Q: The target is a DUF2288 domain-containing protein from an unclassified Cyanobacterium, with this sequence: MSDLKTQLQEQIAEIDWKDLIPHAQRDVIIVVHDNLDLIEVANAIALNDTKTIENLISEQLIQKPNTEQLSQWNSQPTTQFQTVIVQPFVLIKNCQ

The starting binder is a nanobody, numbered sequentially along its chain: EVQLVESGGGLVQAGGSLRLSCVASGITDGILFMAWYRQPPGNERDWVATILGPLPFYADSVKGRFTVSRDNAKNTLYLQMNSLEPEDTATYYCWDSDNEIWGQGTLVTVSS

The two are predicted to dock like this:
């Protein structure tokens, strides 16, 4: 594991949606599909891996929160997410 | 070597529009992660908008009025600014995440 991946792994935290709301209000949340490794996505953004990130976006495997997701999570604010920061972005993945 | 050059600033009346450009010379893999910031006179530099690939992100103060976009064929990041207000008066800077560099800035003055 690279030094960057190790640093990202150390940042992972499980955060309730209620504590993520300020980040959603600042429009910095990126939702990562449940089947993806959160650290691999964070690493790709941090290393400017254009092809990987463009493909993930085009396949809707990473995306901004949509209206339906926000409504659902706002109604259940204790929903937990794995969370990592690649400034200014806050990457979240639903806990499984 | 990557260099960022902003252009398109100027004097515009409130309610008007401007489009800023940031040419990123030396980029070979296209624009992935770049941003616009602005520094109002006498104030600190504030975040305005960020692009991650095709995904745009905006500060609350500009959401709905500004649009960030890219043209990878021209290695250019754009900021379309509509419904400009005097509070938008600032020097606008382009920032590139990969090289952690700033442009020299382009001044936007919005008169009432």
């Amino acid at each position: 594991m690279s030094d960057l991946k190790t640093q990202l792994q150390e940042q992972i935290a499980e955060i309730d949606w209620k504590d993520l709301i300020p980040h959603a209000q600042r429009d910095v949340i990126i939702v990562v599909h449940d089947n993806l490794d959160l650290i691999e996505v964070a690493n790709a953004i941090a290393l400017n891996d254009t092809k990987t990130i463009e493909n993930l976006i085009s396949e809707q495997l990473i995306q901004k929160p949509n209206t339906e997701q926000l409504s659902q999570w706002n109604s259940q604010p204790t929903t937990q997410f794995q969370t990592v920061i690649v400034q200014p972005f806050v990457l979240i993945k639903n806990c499984q | 070597e990557v260099q960022l050059v902003e252009s398109g600033g100027g004097l515009v009346q409130a309610g008007g529009s401007l489009r800023l450009s940031c040419v990123a010379s030396g980029i070979t893999d296209g624009i992935l992660f770049m941003a616009w910031y602005r520094q109002p006179p006498g104030n600190e530099r504030d975040w305005v908008a960020t692009i991650l690939g095709p995904l745009p992100f905006y500060a609350d103060s500009v959401k709905g009025r500004f649009t960030v976009s890219r043209d990878n064929a021209k290695n250019t990041l754009y900021l379309q600014m509509n419904s400009l207000e005097p509070e938008d008066t600032a020097t606008y800077y382009c920032w590139d995440s990969d090289n952690e560099i700033w442009g020299q800035g382009t001044l936007v003055t919005v008169s009432s």

A: All the structures and outcomes here are computed predictions of the binding interface, not measurements.

Q: Do threonine in place of the binder's Leu32 and histidine in place of its Pro56 undermine what the parent, the best design so far, already does well?

A: Yes, the pair is predicted to undermine it. Leu32, in CDR1, rests against the target's Asn48, Thr50 and Ile53, while the backbone of Pro56, in CDR2, hydrogen-bonds to the target's Lys64. The variant has no reliable pose. A shorter side chain at 32 or a less rigid loop at 56 could be responsible, so the starting design remains the parent.

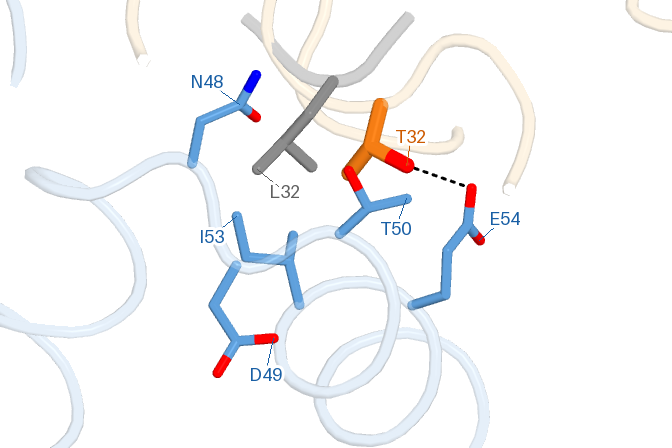
Threonine in place of Leu32 near the target's Asn48, Thr50 and Ile53, with the old side chain gray, the new one orange and target residues blue. In every panel, a dashed line is a polar contact in that particular model; the description keeps to bonds found in a majority of the models.

Q: Does the variant with tyrosine in place of the binder's Phe57 retain less affinity than the parent?

A: Yes, it is predicted to retain less. This CDR2 ring nestles among the target's Asp27, Val28, Ile30, Lys64 and Phe89. Tyrosine adds only a hydroxyl, yet the binder's placement becomes uncertain, suggesting that this largely greasy site has little room for a polar tip.

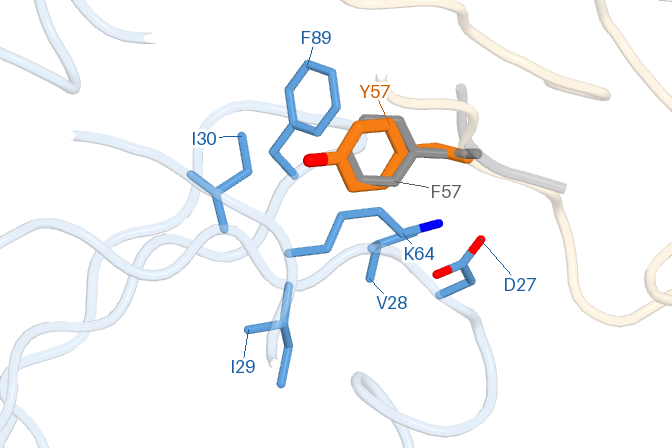
Tyrosine in place of Phe57, with the target's Asp27, Val28, Ile30, Lys64 and Phe89.

Q: Which direction does binding move with proline in place of the binder's Phe57?

A: Downward, in the prediction, and no dependable pose emerges. Proline cannot span the target surface from Asp27 to Phe89 as the aromatic ring does, and a second proline directly after Pro56 may also distort CDR2. Phe57 stays.

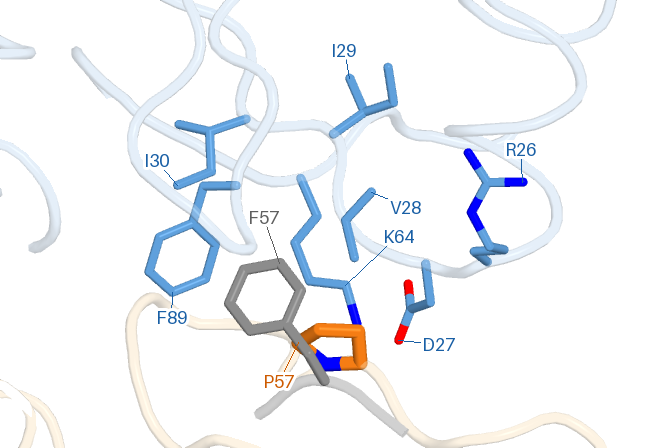
Proline in place of Phe57, overlaid on the parent's pose near the target's Asp27, Ile30, Lys64 and Phe89.

Q: Is the variant with isoleucine in place of the binder's Leu52 and phenylalanine in place of its Pro56 going to bind worse?

A: Yes, it is expected to bind worse. Leu52, in CDR2, meets the target's hydrophobic Ile45, Ile53 and Phe89. Isoleucine is just as greasy but branches closer to the backbone, and phenylalanine removes the proline that may position the backbone bond to the target's Lys64. With two edits and no trustworthy pose, neither can be singled out, and neither is kept.

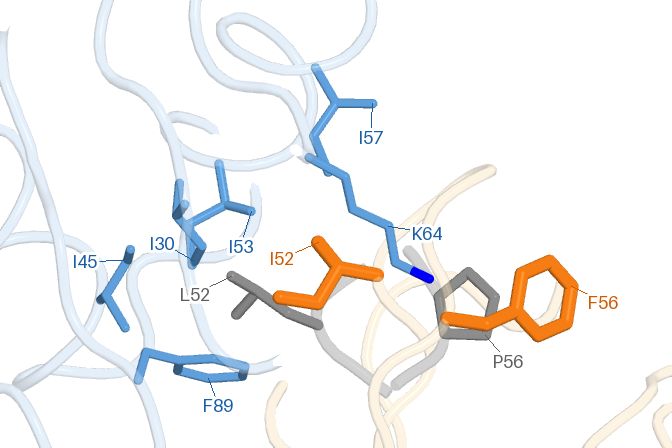
Isoleucine in place of Leu52 and phenylalanine in place of Pro56, with the target's Ile45, Ile53, Lys64 and Phe89.

Q: With glutamate in place of the binder's Leu32, is the variant a stronger binder than the parent or a weaker one?

A: A weaker one, as modelled, with no settled pose. The edit puts a negative charge where leucine covers the target's Ile53, near the acidic Asp49 and Glu54. Losing that nonpolar cover probably hurts, and repulsion may add to it.

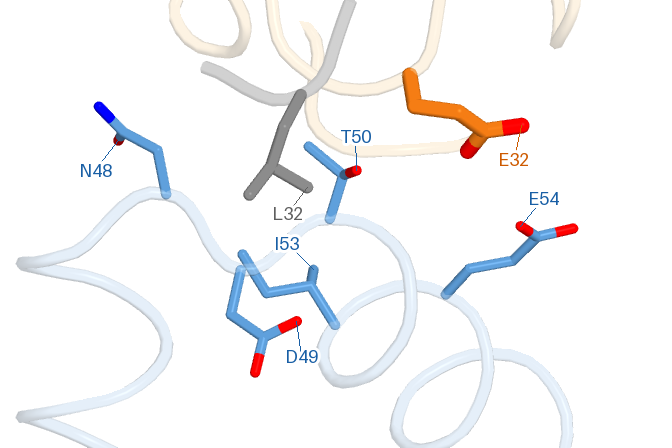
Glutamate in place of Leu32, with the target's Asn48, Asp49, Thr50, Ile53 and Glu54.

Q: Does leucine in place of the binder's Phe33 undermine what the parent does well?

A: Yes, the prediction is that it does. Phe33, in CDR1, lies against the target's Ile45, Pro88 and Phe89, and the leucine variant cannot be placed with confidence. Leucine presumably gives up some of the ring's contact while offering no new kind of interaction in return.

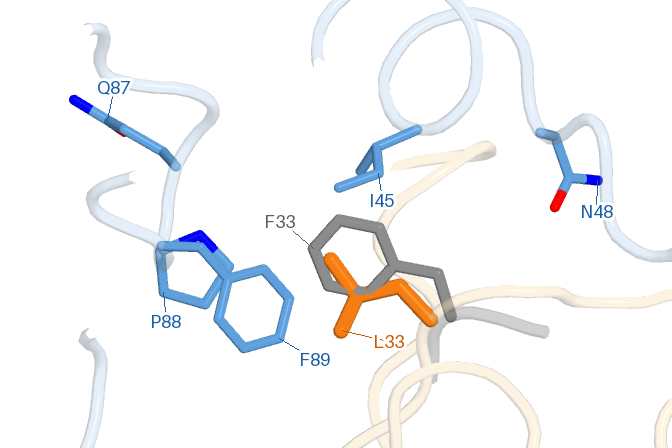
Leucine in place of Phe33, with the target's Ile45, Asn48, Pro88 and Phe89.

Q: Does the variant with valine in place of the binder's Phe33 and tyrosine in place of its Phe57 retain less affinity?

A: Yes, its computed affinity is lower, and its pose is unresolved. Both replaced rings touch the target's Phe89 in the parent. Valine has much less reach than phenylalanine, but Tyr57 is already unfavorable alone, so valine's share of the loss is unclear. The parent is unchanged.

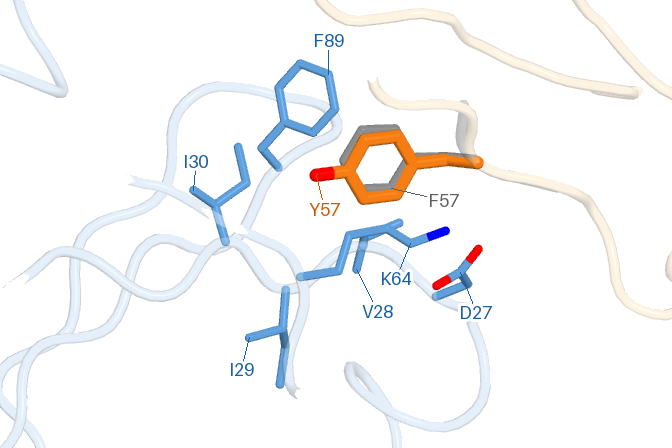
Tyrosine in place of Phe57, with the target's Val28, Ile30, Lys64 and Phe89.

Q: Which direction does binding move with serine in place of the binder's Thr28?

A: Nowhere; predicted binding stays about flat. Neither residue makes a consistent contact with the target from this part of CDR1, which likely explains why losing a methyl group matters so little. The parent keeps Thr28.

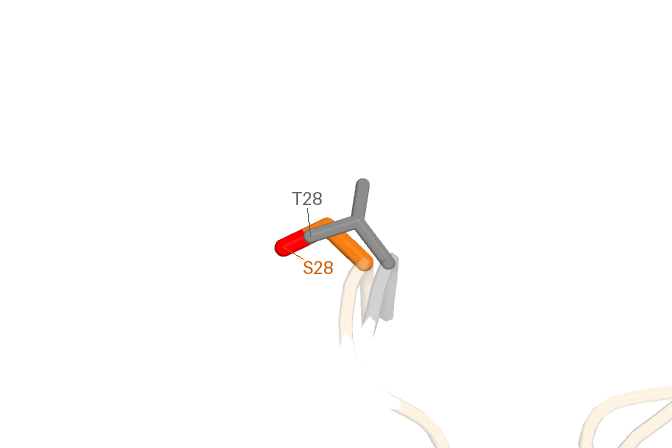
Serine in place of Thr28, with no target residue near enough to be drawn.

Q: Is the variant with asparagine in place of the binder's Pro54 and tyrosine in place of its Asp98 going to bind worse?

A: No, it is predicted to bind better. In CDR3, Asp98 touches only the target's Asn48, whereas Tyr98 also reaches Leu47. In CDR2, Pro54 leans on the target's Ile57, which Asn54 merely grazes. An aromatic ring covering a leucine is a plausible source of the gain, though the edits are not separated. This variant becomes the parent.

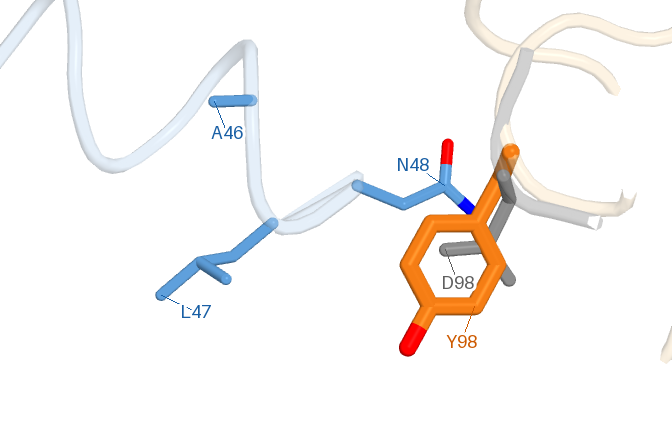
Tyrosine in place of Asp98, with the target's Ala46, Leu47 and Asn48.

Q: With aspartate in place of the binder's Phe33 and glutamine in place of its Phe57, is the variant stronger or weaker than the new parent?

A: Much weaker, by prediction, and without a credible pose. The edits remove one ring from the target's Ile45, Pro88 and Phe89, and another from its Asp27, Ile30, Lys64 and Phe89. Burying aspartate's charge could be costly, as could leaving the target's Ile30 without a nonpolar partner. Both edits are dropped.

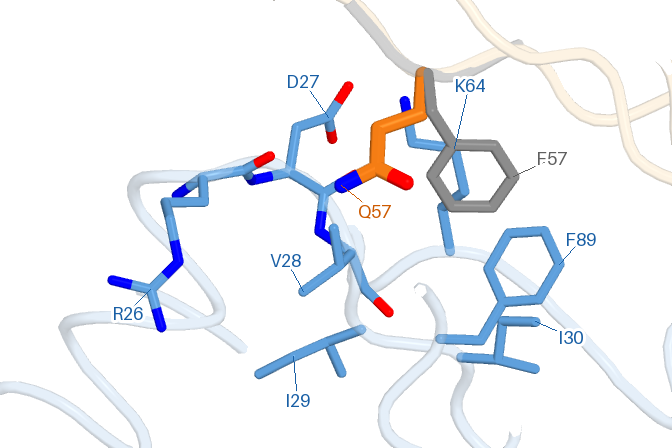
Glutamine in place of Phe57, overlaid on the parent's pose near the target's Asp27, Ile30, Lys64 and Phe89.

Q: Does asparagine in place of the binder's Leu32 undermine what the parent does well?

A: Yes, it sets predicted binding back. Asn32 forms a hydrogen bond to the target's Asn48 and still touches its Thr50, but loses leucine's contact with Ile53. The new bond apparently does not repay the lost hydrophobic packing, so Leu32 stays.

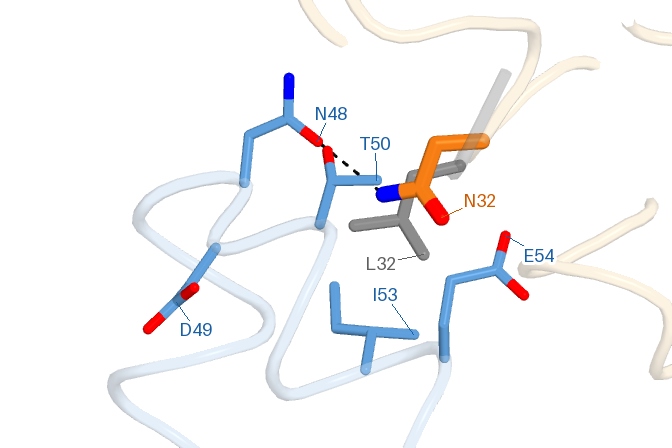
Asparagine in place of Leu32, with the target's Asn48, Thr50 and Ile53.

Q: Does the variant with proline in place of the binder's Leu52 and tryptophan in place of its Pro56 retain less affinity?

A: Yes, far less is predicted, and no convincing pose is found. Proline removes the leucine that reaches the target's Ile45, Ile53 and Phe89, while tryptophan adds bulk where the backbone bonds to the target's Lys64. Either might reshape CDR2, and neither is carried forward.

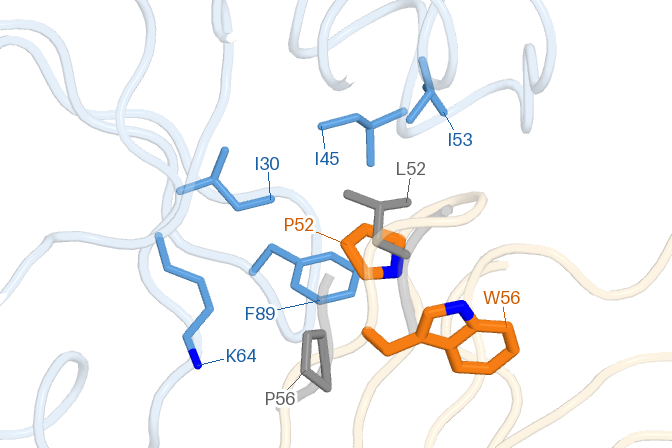
Proline in place of Leu52 and tryptophan in place of Pro56, with the target's Ile45, Ile53, Lys64 and Phe89.

Q: Which direction does binding move with glutamine in place of the binder's Leu32?

A: Sharply downward in the prediction, with the pose left in doubt. Like the other replacements here, glutamine is more polar than leucine and probably a poor partner for the target's Ile53. The contacts do not explain why it fares so much worse than asparagine.

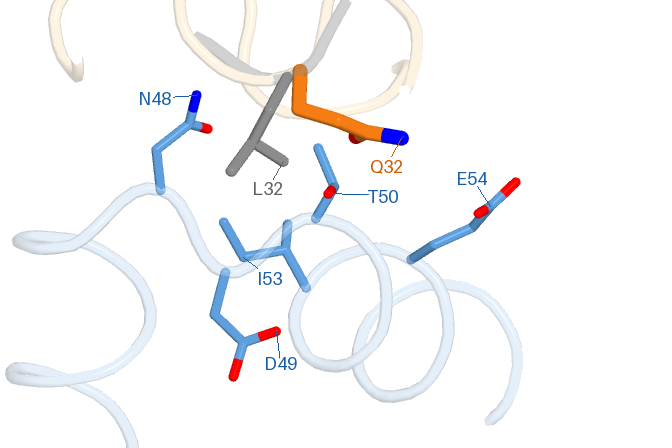
Glutamine in place of Leu32, with the target's Asn48, Thr50 and Ile53.

Q: Is the variant with glutamine in place of the binder's Phe33 going to bind worse?

A: No, it is predicted to bind far better. The ring's packing against the target's Ile45, Pro88 and Phe89 gives way to hydrogen bonds with the backbone of Ile45 and with Asn48. A long, neutral amide seems to suit these polar groups: leucine and valine cannot form such side-chain bonds, and aspartate is shorter and charged. This variant is the new parent.

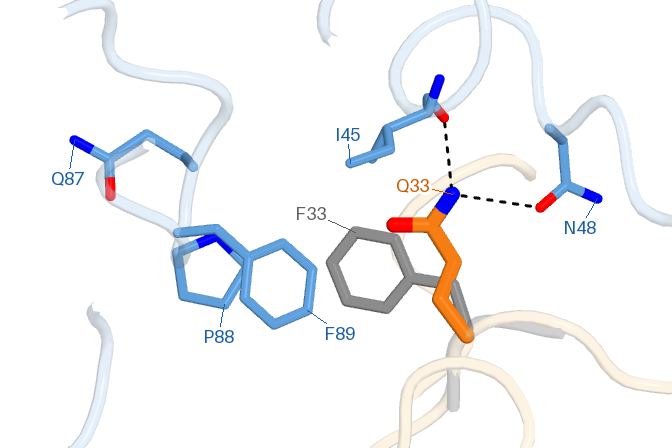
Glutamine in place of Phe33, with the target's Ile45, Asn48, Pro88 and Phe89.

Q: With tryptophan in place of the binder's Leu52 and arginine in place of its Tyr58, is the variant stronger or weaker than the parent?

A: Far weaker, as computed. In this parent, Leu52 sits against the target's Ile53 and Phe89, and the backbone of Tyr58, also in CDR2, hydrogen-bonds to the target's Asp27. Tryptophan may be too large, and arginine, although opposite in charge to Asp27, is not needed for a backbone bond. No reliable pose shows what either does, and both are discarded.

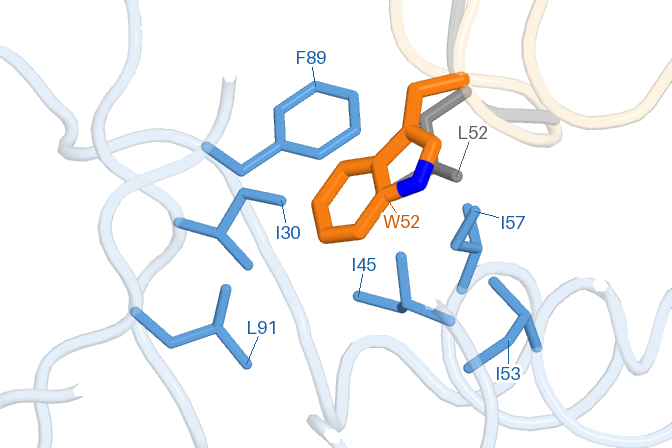
Tryptophan in place of Leu52, overlaid on the parent's pose near the target's Ile45, Ile53, Ile57 and Phe89.

Q: Do asparagine in place of the binder's Ser97 and arginine in place of its Asn99 undermine what the parent does well?

A: No, they are predicted to build on it. Neither original CDR3 residue holds a steady contact with the target. Asn97 now hydrogen-bonds to the backbone of the target's Gln87, while Arg99 only brushes its Asn48. The longer reach of asparagine over serine may account for the gain, but the edits come as a pair, and both pass into the next parent.

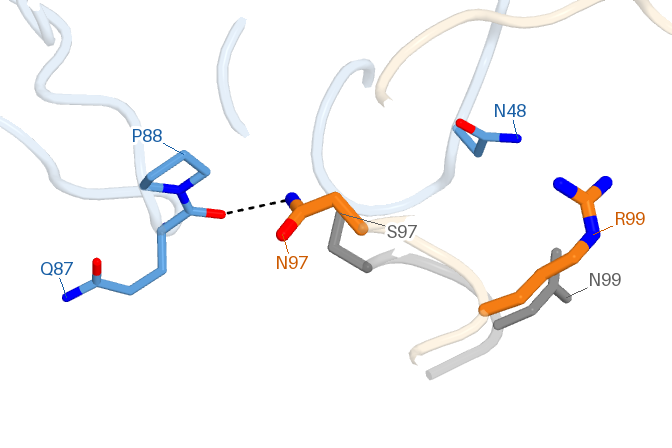
Asparagine in place of Ser97 and arginine in place of Asn99, with the target's Asn48, Gln87 and Pro88.

Q: Does the variant with only tryptophan in place of the binder's Leu52 retain less affinity than the parent?

A: Yes, it is expected to retain far less, and its placement is uncertain. Tryptophan is thus damaging even without Arg58. Its double ring probably overfills the space that leucine occupies against the target's Ile53 and Phe89, so Leu52 stays.

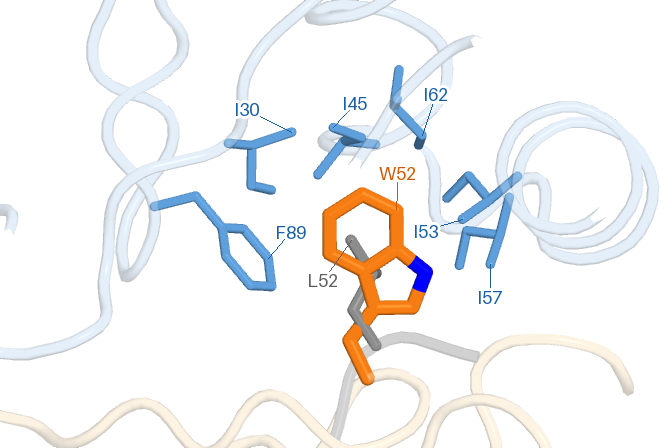
Tryptophan in place of Leu52, with the target's Ile30, Ile45, Ile53, Ile57 and Phe89.

Q: Which design is best overall?

A: The one carrying Gln33, Asn54, Asn97, Tyr98 and Arg99. It has a confidently modelled interface and is predicted to bind far better than the start: EVQLVESGGGLVQAGGSLRLSCVASGITDGILQMAWYRQPPGNERDWVATILGNLPFYADSVKGRFTVSRDNAKNTLYLQMNSLEPEDTATYYCWDNYREIWGQGTLVTVSS

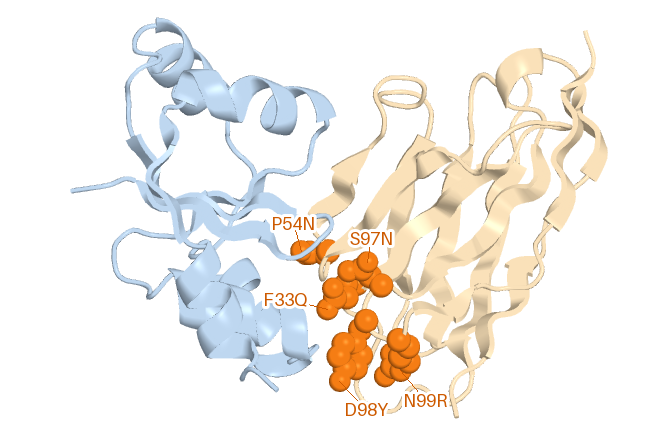
The whole final complex, with the target pale blue, the binder pale orange and the side chains that differ from the start as orange spheres.

Q: What does this target want from a binder?

A: The predictions favor a closely fitted hydrophobic core: the binder's Leu32 against the target's Ile53, Leu52 against Ile53 and Phe89, and Phe57 against Val28, Ile30 and Phe89. The binder's Thr50 and Leu55 add packing on the target's Phe89 and Ile57, respectively.

Around that core, they favor well-placed polar links. The clearest gain is the binder's Gln33, bonding to the target's Asn48 and Ile45 backbone. The backbones of the binder's Pro56 and Tyr58 hold the target's Lys64 and Asp27, and framework Arg70 forms a salt bridge with the target's Glu54. In CDR3, an amide at 97 for the target's Gln87 backbone and an aromatic ring at 98 for its Leu47 appear helpful, though each arrives with a companion edit.

The predictions argue against polar or charged side chains at binder position 32, leucine at 33, tryptophan at 52, and tyrosine or proline at 57. Every variant that replaces Pro56 also loses ground, though always alongside another edit. A new hydrogen bond seems to pay only where it outweighs the packing it displaces.